The target was a Bacteroidales protein containing an RNA polymerase alpha subunit C-terminal domain. Its site consisted of a helix near the end of the chain, the loop and helix end just before it, and the N-terminus. The binder was a 117-residue nanobody. All structures and outcomes here were computed predictions, and none was confirmed by experiment.

Target sequence: MKRMNVKTYISNTYIPIGSYMVIRKALMQAGIVTVEDLCRKTEEELSSIPFIKGKNLQAIKDMLAEKGLHTGMSQEEINVYDTIYWSNL

Starting nanobody: QLQLVESGGGLVQAGGSLRLSCTASGSAEYMGWFRQGPGKEREFVAYIEIESGGTYYADSVKGRFTISRDNAKNTLYLQMNSLKSEDTAVYYCAAVTFPSGPMRVVWGKGTRVTVSS

Modelled complex:
């Protein structure tokens, strides 16, 4: 499993979402700019954002899972992930 | 469900030593210690990668603390030497797995360490 820097901007991360430019704009308007911002949001919170439903939400969840991340992470969980990532570089 | 039980906390004089233990009910990919001092966020102390045996330490404890594991007892240890008042905290054992891709962290309830001057 390839882990990632959670401070990565969403614009620098491949997310296989149809019409991703509109989706990225909607995420940015909701204050979601980095991968870490995605991880802090619950599924319910993300699904309330325009265009972030069904296949699009699933694509976000799948991308996060591929990196060992998930939605709804606490700050403590994010800090554990980040510690492991930087220590293993 | 994986469970963690810490022990070994207590009151100790500055410059002294203490050993913490954490017994796990199952396996993990990483195990380690975090601590939370008064009015602070939980911070990393040390961890071990179970398969490789690789160890990693926070700069503030490097050279003073040693993490180790007894595989037969499924027990993690933290040997804390040259203790300082700044080491006063609740110490939490953590176990990390990636069971279906996403990271999962299991925490112990914590064991209190107080370093008096």
């Amino acid at each position: 499993m390839k882990r990632m820097n959670v401070k990565t901007y969403i614009s620098n991360t491949y997310i296989p979402i149809g019409s991703y430019m509109v989706i990225r704009k909607a995420l940015m308007q909701a204050g979601i700019v980095t991968v870490e911002d995605l991880c802090r949001k619950t599924e319910e919170e993300l699904s309330s954002i325009p265009f972030i439903k069904g296949k699009n939400l699933q694509a976000i969840k799948d991308m996060l899972a591929e990196k060992g991340l998930h939605t709804g992470m606490s700050q403590e969980e994010i800090n554990v992930y980040d510690t492991i990532y930087w220590s293993n570089l | 469900q994986l469970q963690l039980v810490e022990s070994g906390g207590g009151l100790v004089q500055a410059g002294g030593s203490l050993r913490l233990s954490c017994t796990a009910s199952g396996s993990a990919e990483y195990m380690g210690w975090f601590r939370q001092g008064p009015g602070k966020e939980r911070e990393f102390v040390a961890y071990i990668e179970i398969e490789s045996g690789g160890t990693y330490y926070a700069d503030s404890v490097k050279g003073r603390f040693t993490i180790s594991r007894d595989n037969a007892k499924n027990t993690l240890y933290l040997q804390m030497n040259s203790l300082k008042s700044e080491d006063t905290a609740v110490y939490y054992c953590a176990a990390v797995t990636f069971p279906s891709g996403p990271m999962r962290v299991v925490w112990g309830k914590g064991t209190r360490v107080t370093v008096s001057s």

Residues were numbered sequentially along each chain, not by an antibody scheme. In the starting model, binder Phe34, Val105 and Trp107 gathered around target Val80, while binder Tyr30, Phe44, Tyr47, Tyr56 and Val96 covered target Thr83, Ile84 and Ser87 further along the helix. The nanobody's third binding loop, CDR3, reached the target loop, where binder Met103 made main-chain hydrogen bonds with target Gly68 and His70.

## Candidate 1: p.Pro102Tyr

Binder Pro102, in CDR3, rested against target Ala65 and His70. With tyrosine in its place, predicted affinity decreased, and the starting sequence remained the working design.

Tyrosine touched the same pair. Binder Val105 gained contact with target Glu77, but binder Tyr47 lost its hydrogen bond to target Asn88 and binder Met103 left target Val80. The aromatic ring may have been too bulky for this spot.

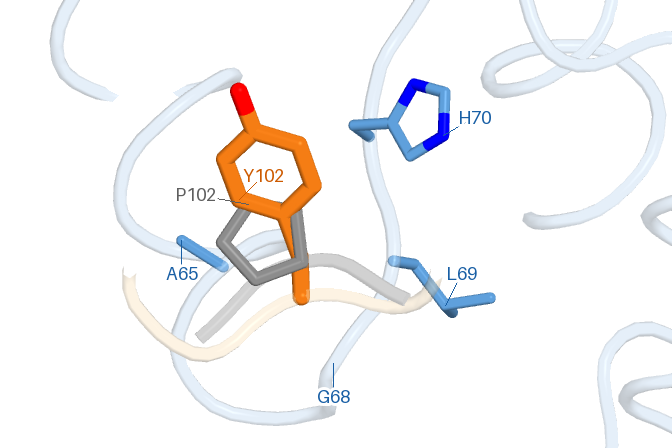
The p.Pro102Tyr replacement, with the old side chain in gray, the new one in orange, and target Ala65, Gly68, Leu69 and His70 in blue. In every panel, a dashed line is a polar contact in that particular model; the text goes by what most predictions agree on, which may be fewer bonds.

## Candidate 2: p.Pro102Leu

The same proline, beside target Ala65 and His70, was changed to leucine. This candidate was predicted to bind more tightly and became the working design.

Leucine kept both partners, and binder Val105 now touched target Glu77 and hydrogen-bonded to it through its own backbone. Binder Phe98 and Met103 lost their contacts with target Gly68 and Val80, respectively. Leucine probably offered a well-sized hydrophobic group while freeing the loop from proline's constraint.

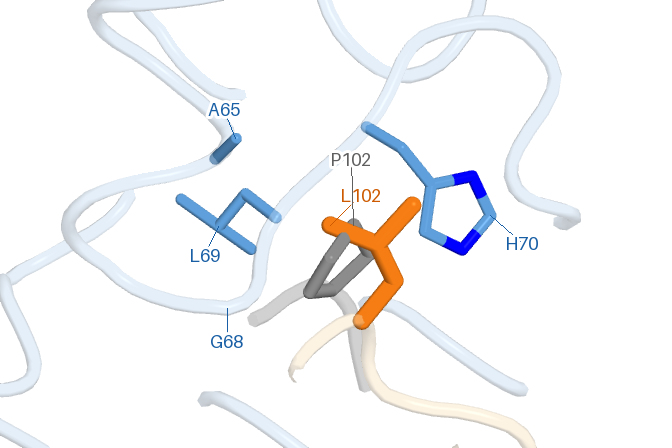
The p.Pro102Leu replacement beside target Ala65, Gly68, Leu69 and His70.

## Candidate 3: p.Arg104Gln

Glutamine replaced binder Arg104, a CDR3 residue that hydrogen-bonded to target His70. Predicted binding was weaker than for the working design, so arginine stayed.

Glutamine found no consistent partner, and the bond from binder Val105 to target Glu77 disappeared, although binder Phe98 regained target Gly68. The shorter side chain probably could not reach the histidine, and losing a positive charge near the glutamate may also have mattered.

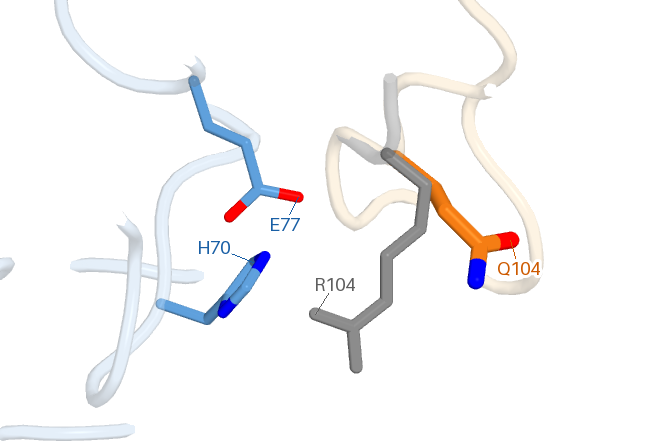
The p.Arg104Gln replacement with target His70 and Glu77.

## Candidate 4: p.Leu102Phe

Binder Leu102, lying against target Ala65 and His70, was exchanged for phenylalanine. Predicted affinity decreased sharply, and leucine was retained.

The ring met the same two residues, and binder Arg104 added packing against target His70, so the contacts did not explain the loss. Together with the tyrosine result, it suggested that a flat aromatic group fitted this surface poorly.

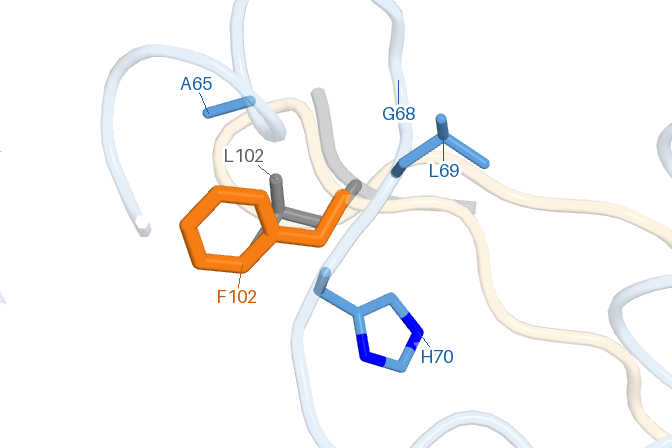
The p.Leu102Phe replacement near target Ala65, Gly68, Leu69 and His70.

## Candidate 5: p.Tyr47His

Histidine was tried at binder Tyr47, at the edge of CDR2. In the working design, this tyrosine covered target Thr83, Ile84 and Ser87 and hydrogen-bonded to the serine. Predicted affinity was essentially unchanged, and the replacement was not adopted.

Histidine preserved that bond and the packing against Thr83 and Ile84, perhaps enough to stand in for tyrosine. Binder Tyr30 switched its hydrogen bond from target Arg3 to Asn88, and binder Val105 lost its bond to target Glu77.

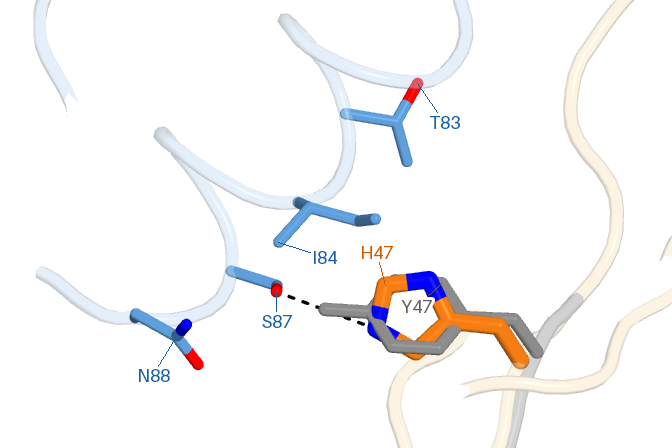
The p.Tyr47His replacement with target Thr83, Ile84, Ser87 and Asn88.

## Candidate 6: p.Val105Ala

Binder Val105, late in CDR3, touched target Glu77 and Val80 and bonded to the glutamate through its backbone. Trimming it to alanine made predicted binding much weaker, and valine was kept.

Alanine held both interactions with Glu77 but no longer reached Val80. Binder Met103 picked up a contact with that target valine, apparently without making up the difference. The two missing methyl groups had probably supplied important hydrophobic cover for the helix.

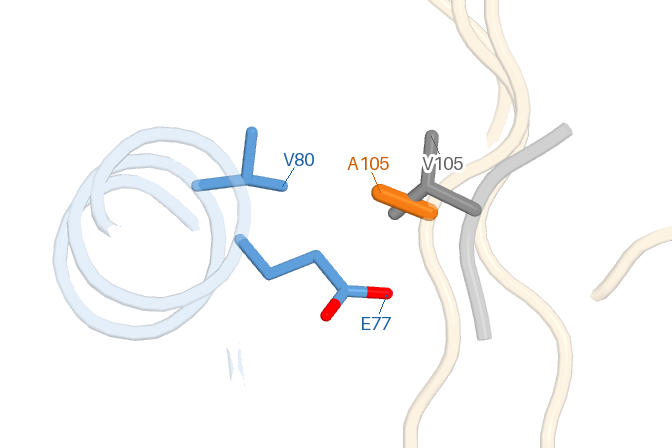
The p.Val105Ala replacement facing target Glu77 and Val80.

## Candidate 7: p.Tyr30Arg

In CDR1, binder Tyr30 hydrogen-bonded to target Arg3 and leaned on Ile84. The arginine variant was predicted to bind more weakly and was set aside.

Arginine touched target Ile84 and Tyr85 and bonded to the Ile84 backbone. Other binder contacts shifted toward these two residues, while binder Tyr47 and Tyr56 lost packing around target Thr83 and Ser87. Putting a positive charge where target Arg3 had found a hydrogen-bond partner may have driven this rearrangement.

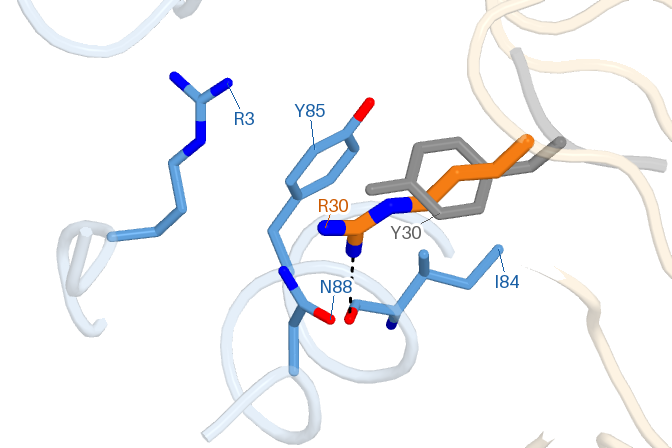
The p.Tyr30Arg replacement among target Arg3, Ile84, Tyr85 and Asn88.

## Candidate 8: p.Phe98Gln

Binder Phe98, a CDR3 residue in contact with target Met1, became glutamine. A large decrease in predicted affinity followed, leaving the working design as it was.

Glutamine hydrogen-bonded to target Tyr85 instead of touching the methionine. Binder Tyr30 lost its bond to target Arg3, and binder Tyr47 and Tyr56 stopped packing against target Ser87. The new polar contact seemed a poor substitute for a hydrophobic ring at the target's N-terminus.

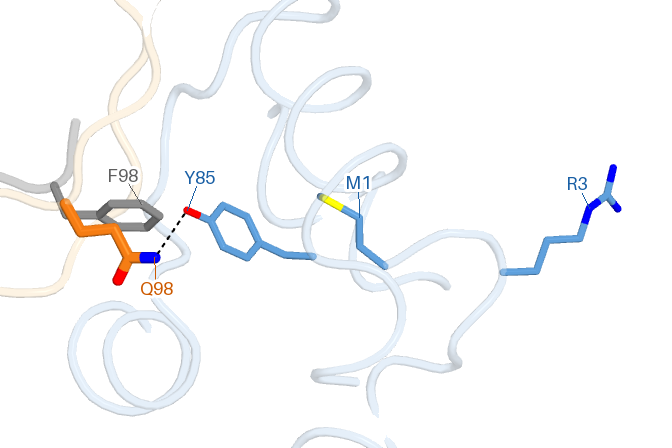
The p.Phe98Gln replacement with target Met1, Arg3 and Tyr85.

## Candidate 9: p.Tyr47Phe

This replacement removed the hydroxyl from binder Tyr47, which hydrogen-bonded to target Ser87 and lay across Thr83, Ile84 and Ser87. Predicted binding was stronger, and Phe47 joined Leu102 in the working design.

Phenylalanine gave up the serine and settled against target Val80, Thr83 and Ile84. The target's terminal Leu89 was also drawn in, touching binder Glu49 and forming a backbone hydrogen bond with binder Tyr30. A nonpolar ring probably suited this largely hydrophobic helix face, and the terminal contacts may have helped.

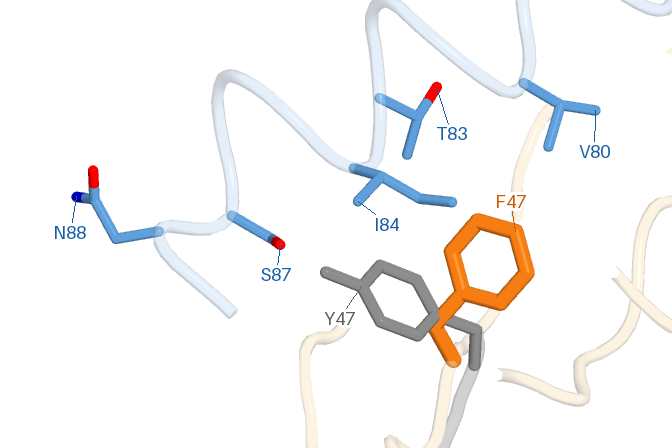
The p.Tyr47Phe replacement alongside target Val80, Thr83, Ile84, Ser87 and Asn88.

## Candidate 10: p.Leu102Pro

With Phe47 in place, binder Leu102, still against target Ala65 and His70, was returned to proline. The reverted design was predicted to bind far more weakly and was dropped.

Proline touched the same residues, but both interactions with target Leu89 vanished, and binder Tyr30 traded its bond to target Arg3 for one to Asn88. Restored packing at target Gly68 and Val80 did not appear to compensate. Position 102 may have influenced how the whole nanobody sat on the helix.

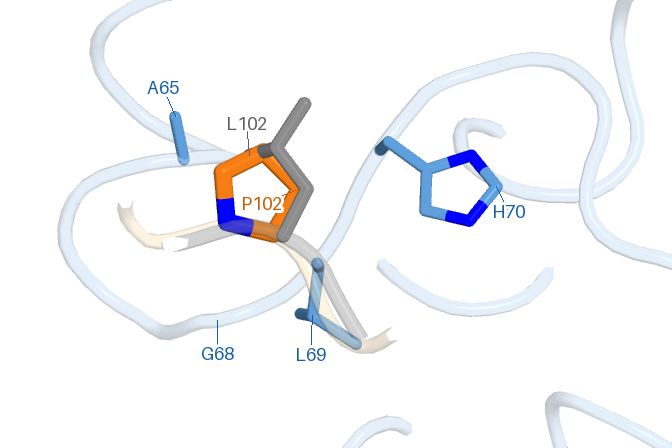
The p.Leu102Pro replacement with target Ala65, Gly68, Leu69 and His70.

## Candidate 11: p.Val105Tyr

Tyrosine took the place of binder Val105, which nestled against target Glu77 and Val80. Predicted affinity decreased steeply, so valine remained.

The variant could not be placed reliably on the target, leaving its contacts unknown. A tyrosine ring plausibly needed more room than the helix allowed. With alanine also disfavored, the position appeared to accept only a narrow range of sizes.

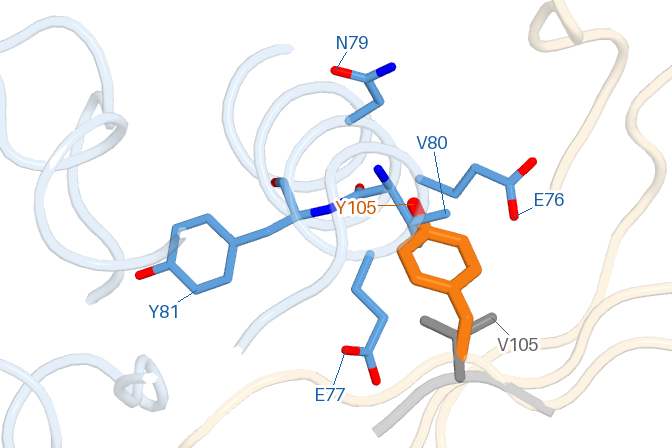
The p.Val105Tyr variant laid onto the earlier design's pose, with target Glu76, Glu77, Asn79, Val80 and Tyr81.

## Candidate 12: p.Tyr30Ile

Binder Tyr30 now touched target Arg3, Ile84 and Leu89, with hydrogen bonds to Arg3 and the Leu89 backbone. When it was changed to isoleucine, predicted binding was weaker, and the replacement was not carried forward.

Isoleucine kept the hydrophobic contacts with Ile84 and Leu89 but made neither bond. Binder Phe47 also left target Val80, and binder Val105 lost its bond to target Glu77. Tyrosine's advantage likely came from combining a packing surface with an uncharged polar tip.

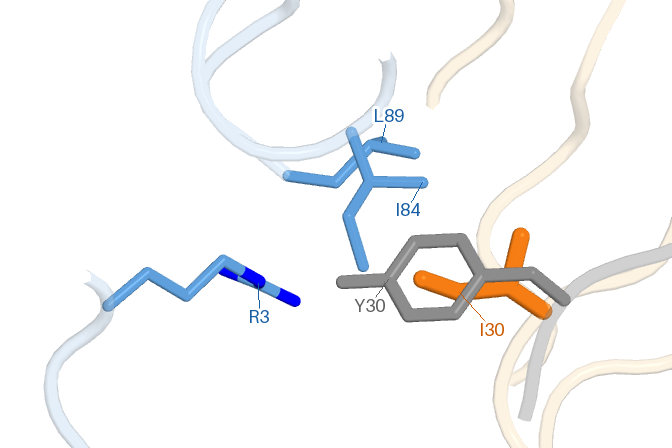
The p.Tyr30Ile replacement near target Arg3, Ile84 and Leu89.

## Candidate 13: p.Val96Tyr

At the base of CDR3, binder Val96 contacted target Ile84. The candidate carrying tyrosine there was predicted to bind much more weakly than the working design and was discarded.

The modelled arrangement was too uncertain to assign contacts. Because binder Tyr30 and Phe47 already shared target Ile84, another large ring may have overcrowded the center of the interface.

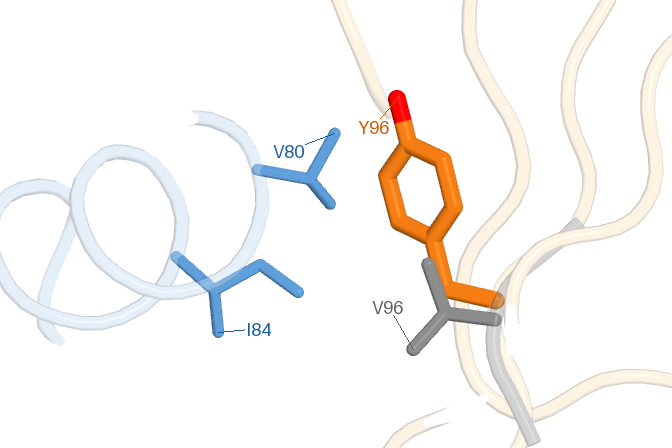
The p.Val96Tyr replacement with target Val80 and Ile84.

## Candidate 14: p.Phe98Glu

Glutamate was substituted for binder Phe98, the partner of target Met1. Predicted affinity decreased greatly, and phenylalanine stayed.

No dependable binding geometry emerged, so there was no evidence of a salt bridge to nearby target Arg3. As with glutamine, the likely cost was the loss of hydrophobic surface, here perhaps compounded by partly burying a charge.

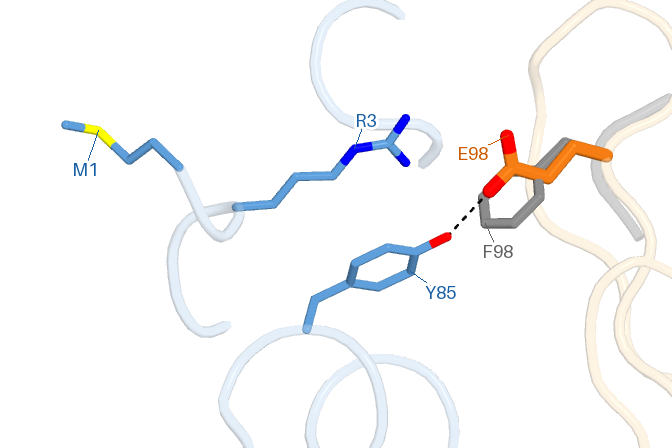
The p.Phe98Glu replacement beside target Met1, Arg3 and Tyr85.

## Candidate 15: p.Met103His

Binder Met103 tied CDR3 to target Gly68 and His70 through its backbone, while its side chain lay against target Glu77 and Tyr81. With histidine there, predicted binding was far weaker, and methionine was retained.

Histidine kept those interactions, added target Met73 and Val80, and hydrogen-bonded to the Glu77 backbone, although both interactions with target Leu89 were lost. The local contacts did not account for the outcome. A rigid, polar ring may have been costly to bury where flexible, nonpolar methionine had fitted.

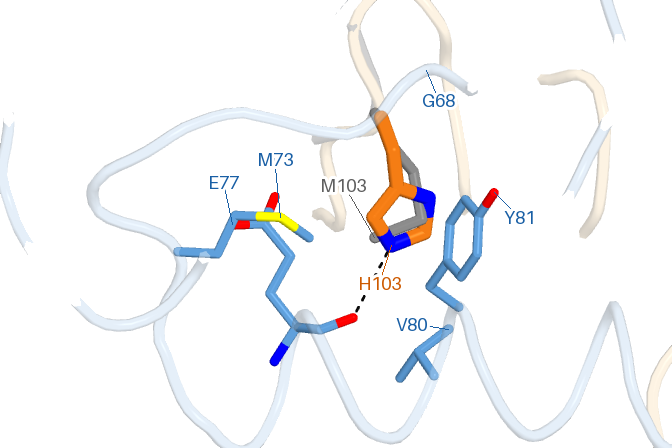
The p.Met103His replacement among target Gly68, Met73, Glu77, Val80 and Tyr81.

## Candidate 16: p.Leu102Ile

Binder Leu102, next to target Ala65 and His70, was swapped for its isomer isoleucine. Predicted affinity decreased, and the working design kept leucine.

Isoleucine reached the same pair, but neighboring binder Met103 lost its backbone bond to target His70, and the interactions with target Leu89 disappeared. Branching closer to the main chain may have distorted the loop even though side-chain volume was unchanged.

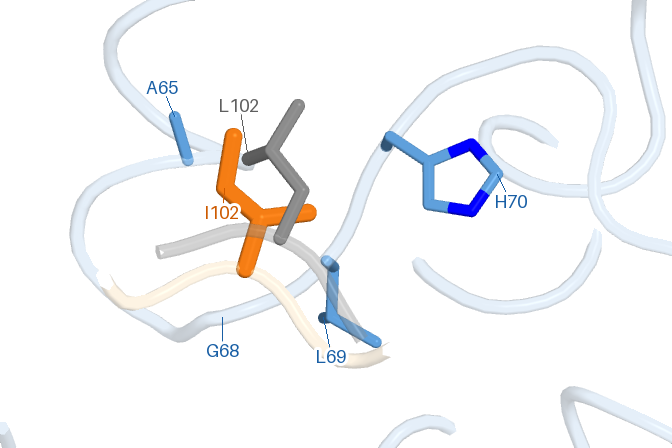
The p.Leu102Ile replacement next to target Ala65, Gly68, Leu69 and His70.

## Candidate 17: p.Phe47Lys

Lysine replaced binder Phe47, which covered target Val80, Thr83 and Ile84. This variant was predicted to bind far more weakly and was not adopted.

Its position on the target could not be modelled with confidence. Tyrosine, histidine and phenylalanine had all been accommodated here, which suggested that the patch suited a ring and tolerated a flexible, charged chain poorly.

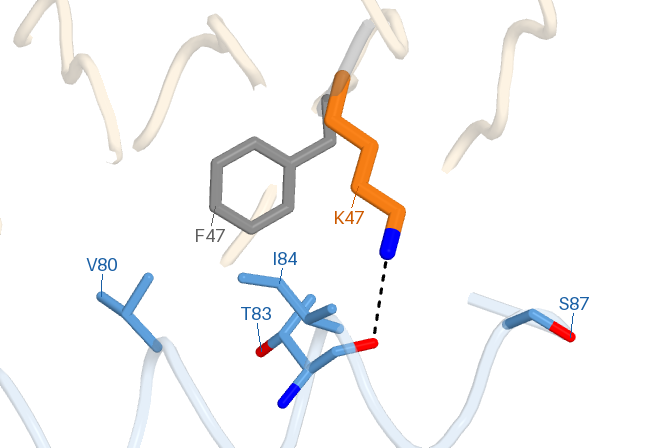
The p.Phe47Lys replacement with target Val80, Thr83, Ile84 and Ser87.

## The design and its site

The best design overall was candidate 9, p.Tyr47Phe + p.Pro102Leu relative to the start. It was predicted to bind much more tightly than the starting nanobody, and its interface was modelled with confidence.

Final nanobody: QLQLVESGGGLVQAGGSLRLSCTASGSAEYMGWFRQGPGKEREFVAFIEIESGGTYYADSVKGRFTISRDNAKNTLYLQMNSLKSEDTAVYYCAAVTFPSGLMRVVWGKGTRVTVSS

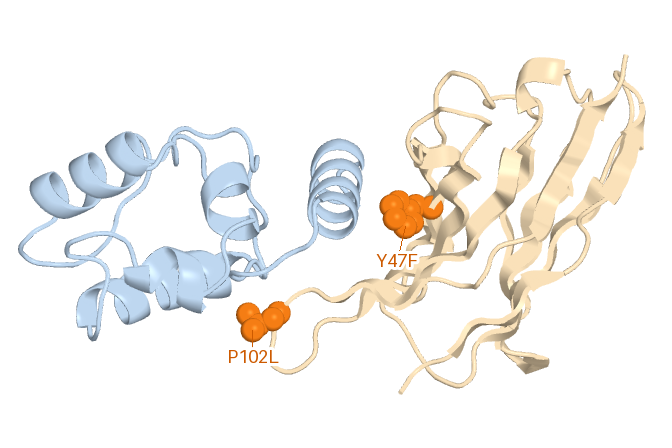
The whole final complex, with the target in pale blue, the binder in pale orange, and the side chains changed by p.Tyr47Phe + p.Pro102Leu as orange spheres.

On the target helix, the predictions favored closely fitted hydrophobic cover for Val80, Thr83 and Ile84. That meant phenylalanine at binder position 47 and compact valines at 96 and 105, alongside binder Phe34, Phe44, Tyr56 and Trp107, which were not varied. Around target Ala65, Gly68 and His70, they favored leucine at binder position 102, methionine with its backbone bonds at 103, and the long reach of arginine at 104. Near the target's termini, they preferred a hydrophobic ring at binder position 98 for target Met1, and tyrosine at 30 to link target Arg3 and Leu89.

The predictions disfavored aromatic rings at binder positions 96, 102 and 105, proline or isoleucine at 102, alanine at 105, glutamine at 104, and arginine or isoleucine at 30. They also went strongly against the polar or charged substitutes tried for binder Phe47, Phe98 and Met103 in candidates 8, 14, 15 and 17. Added contacts and hydrogen bonds were an unreliable guide on their own, and predicted affinity seemed to depend more on matching each side chain's shape and polarity to its patch of the target.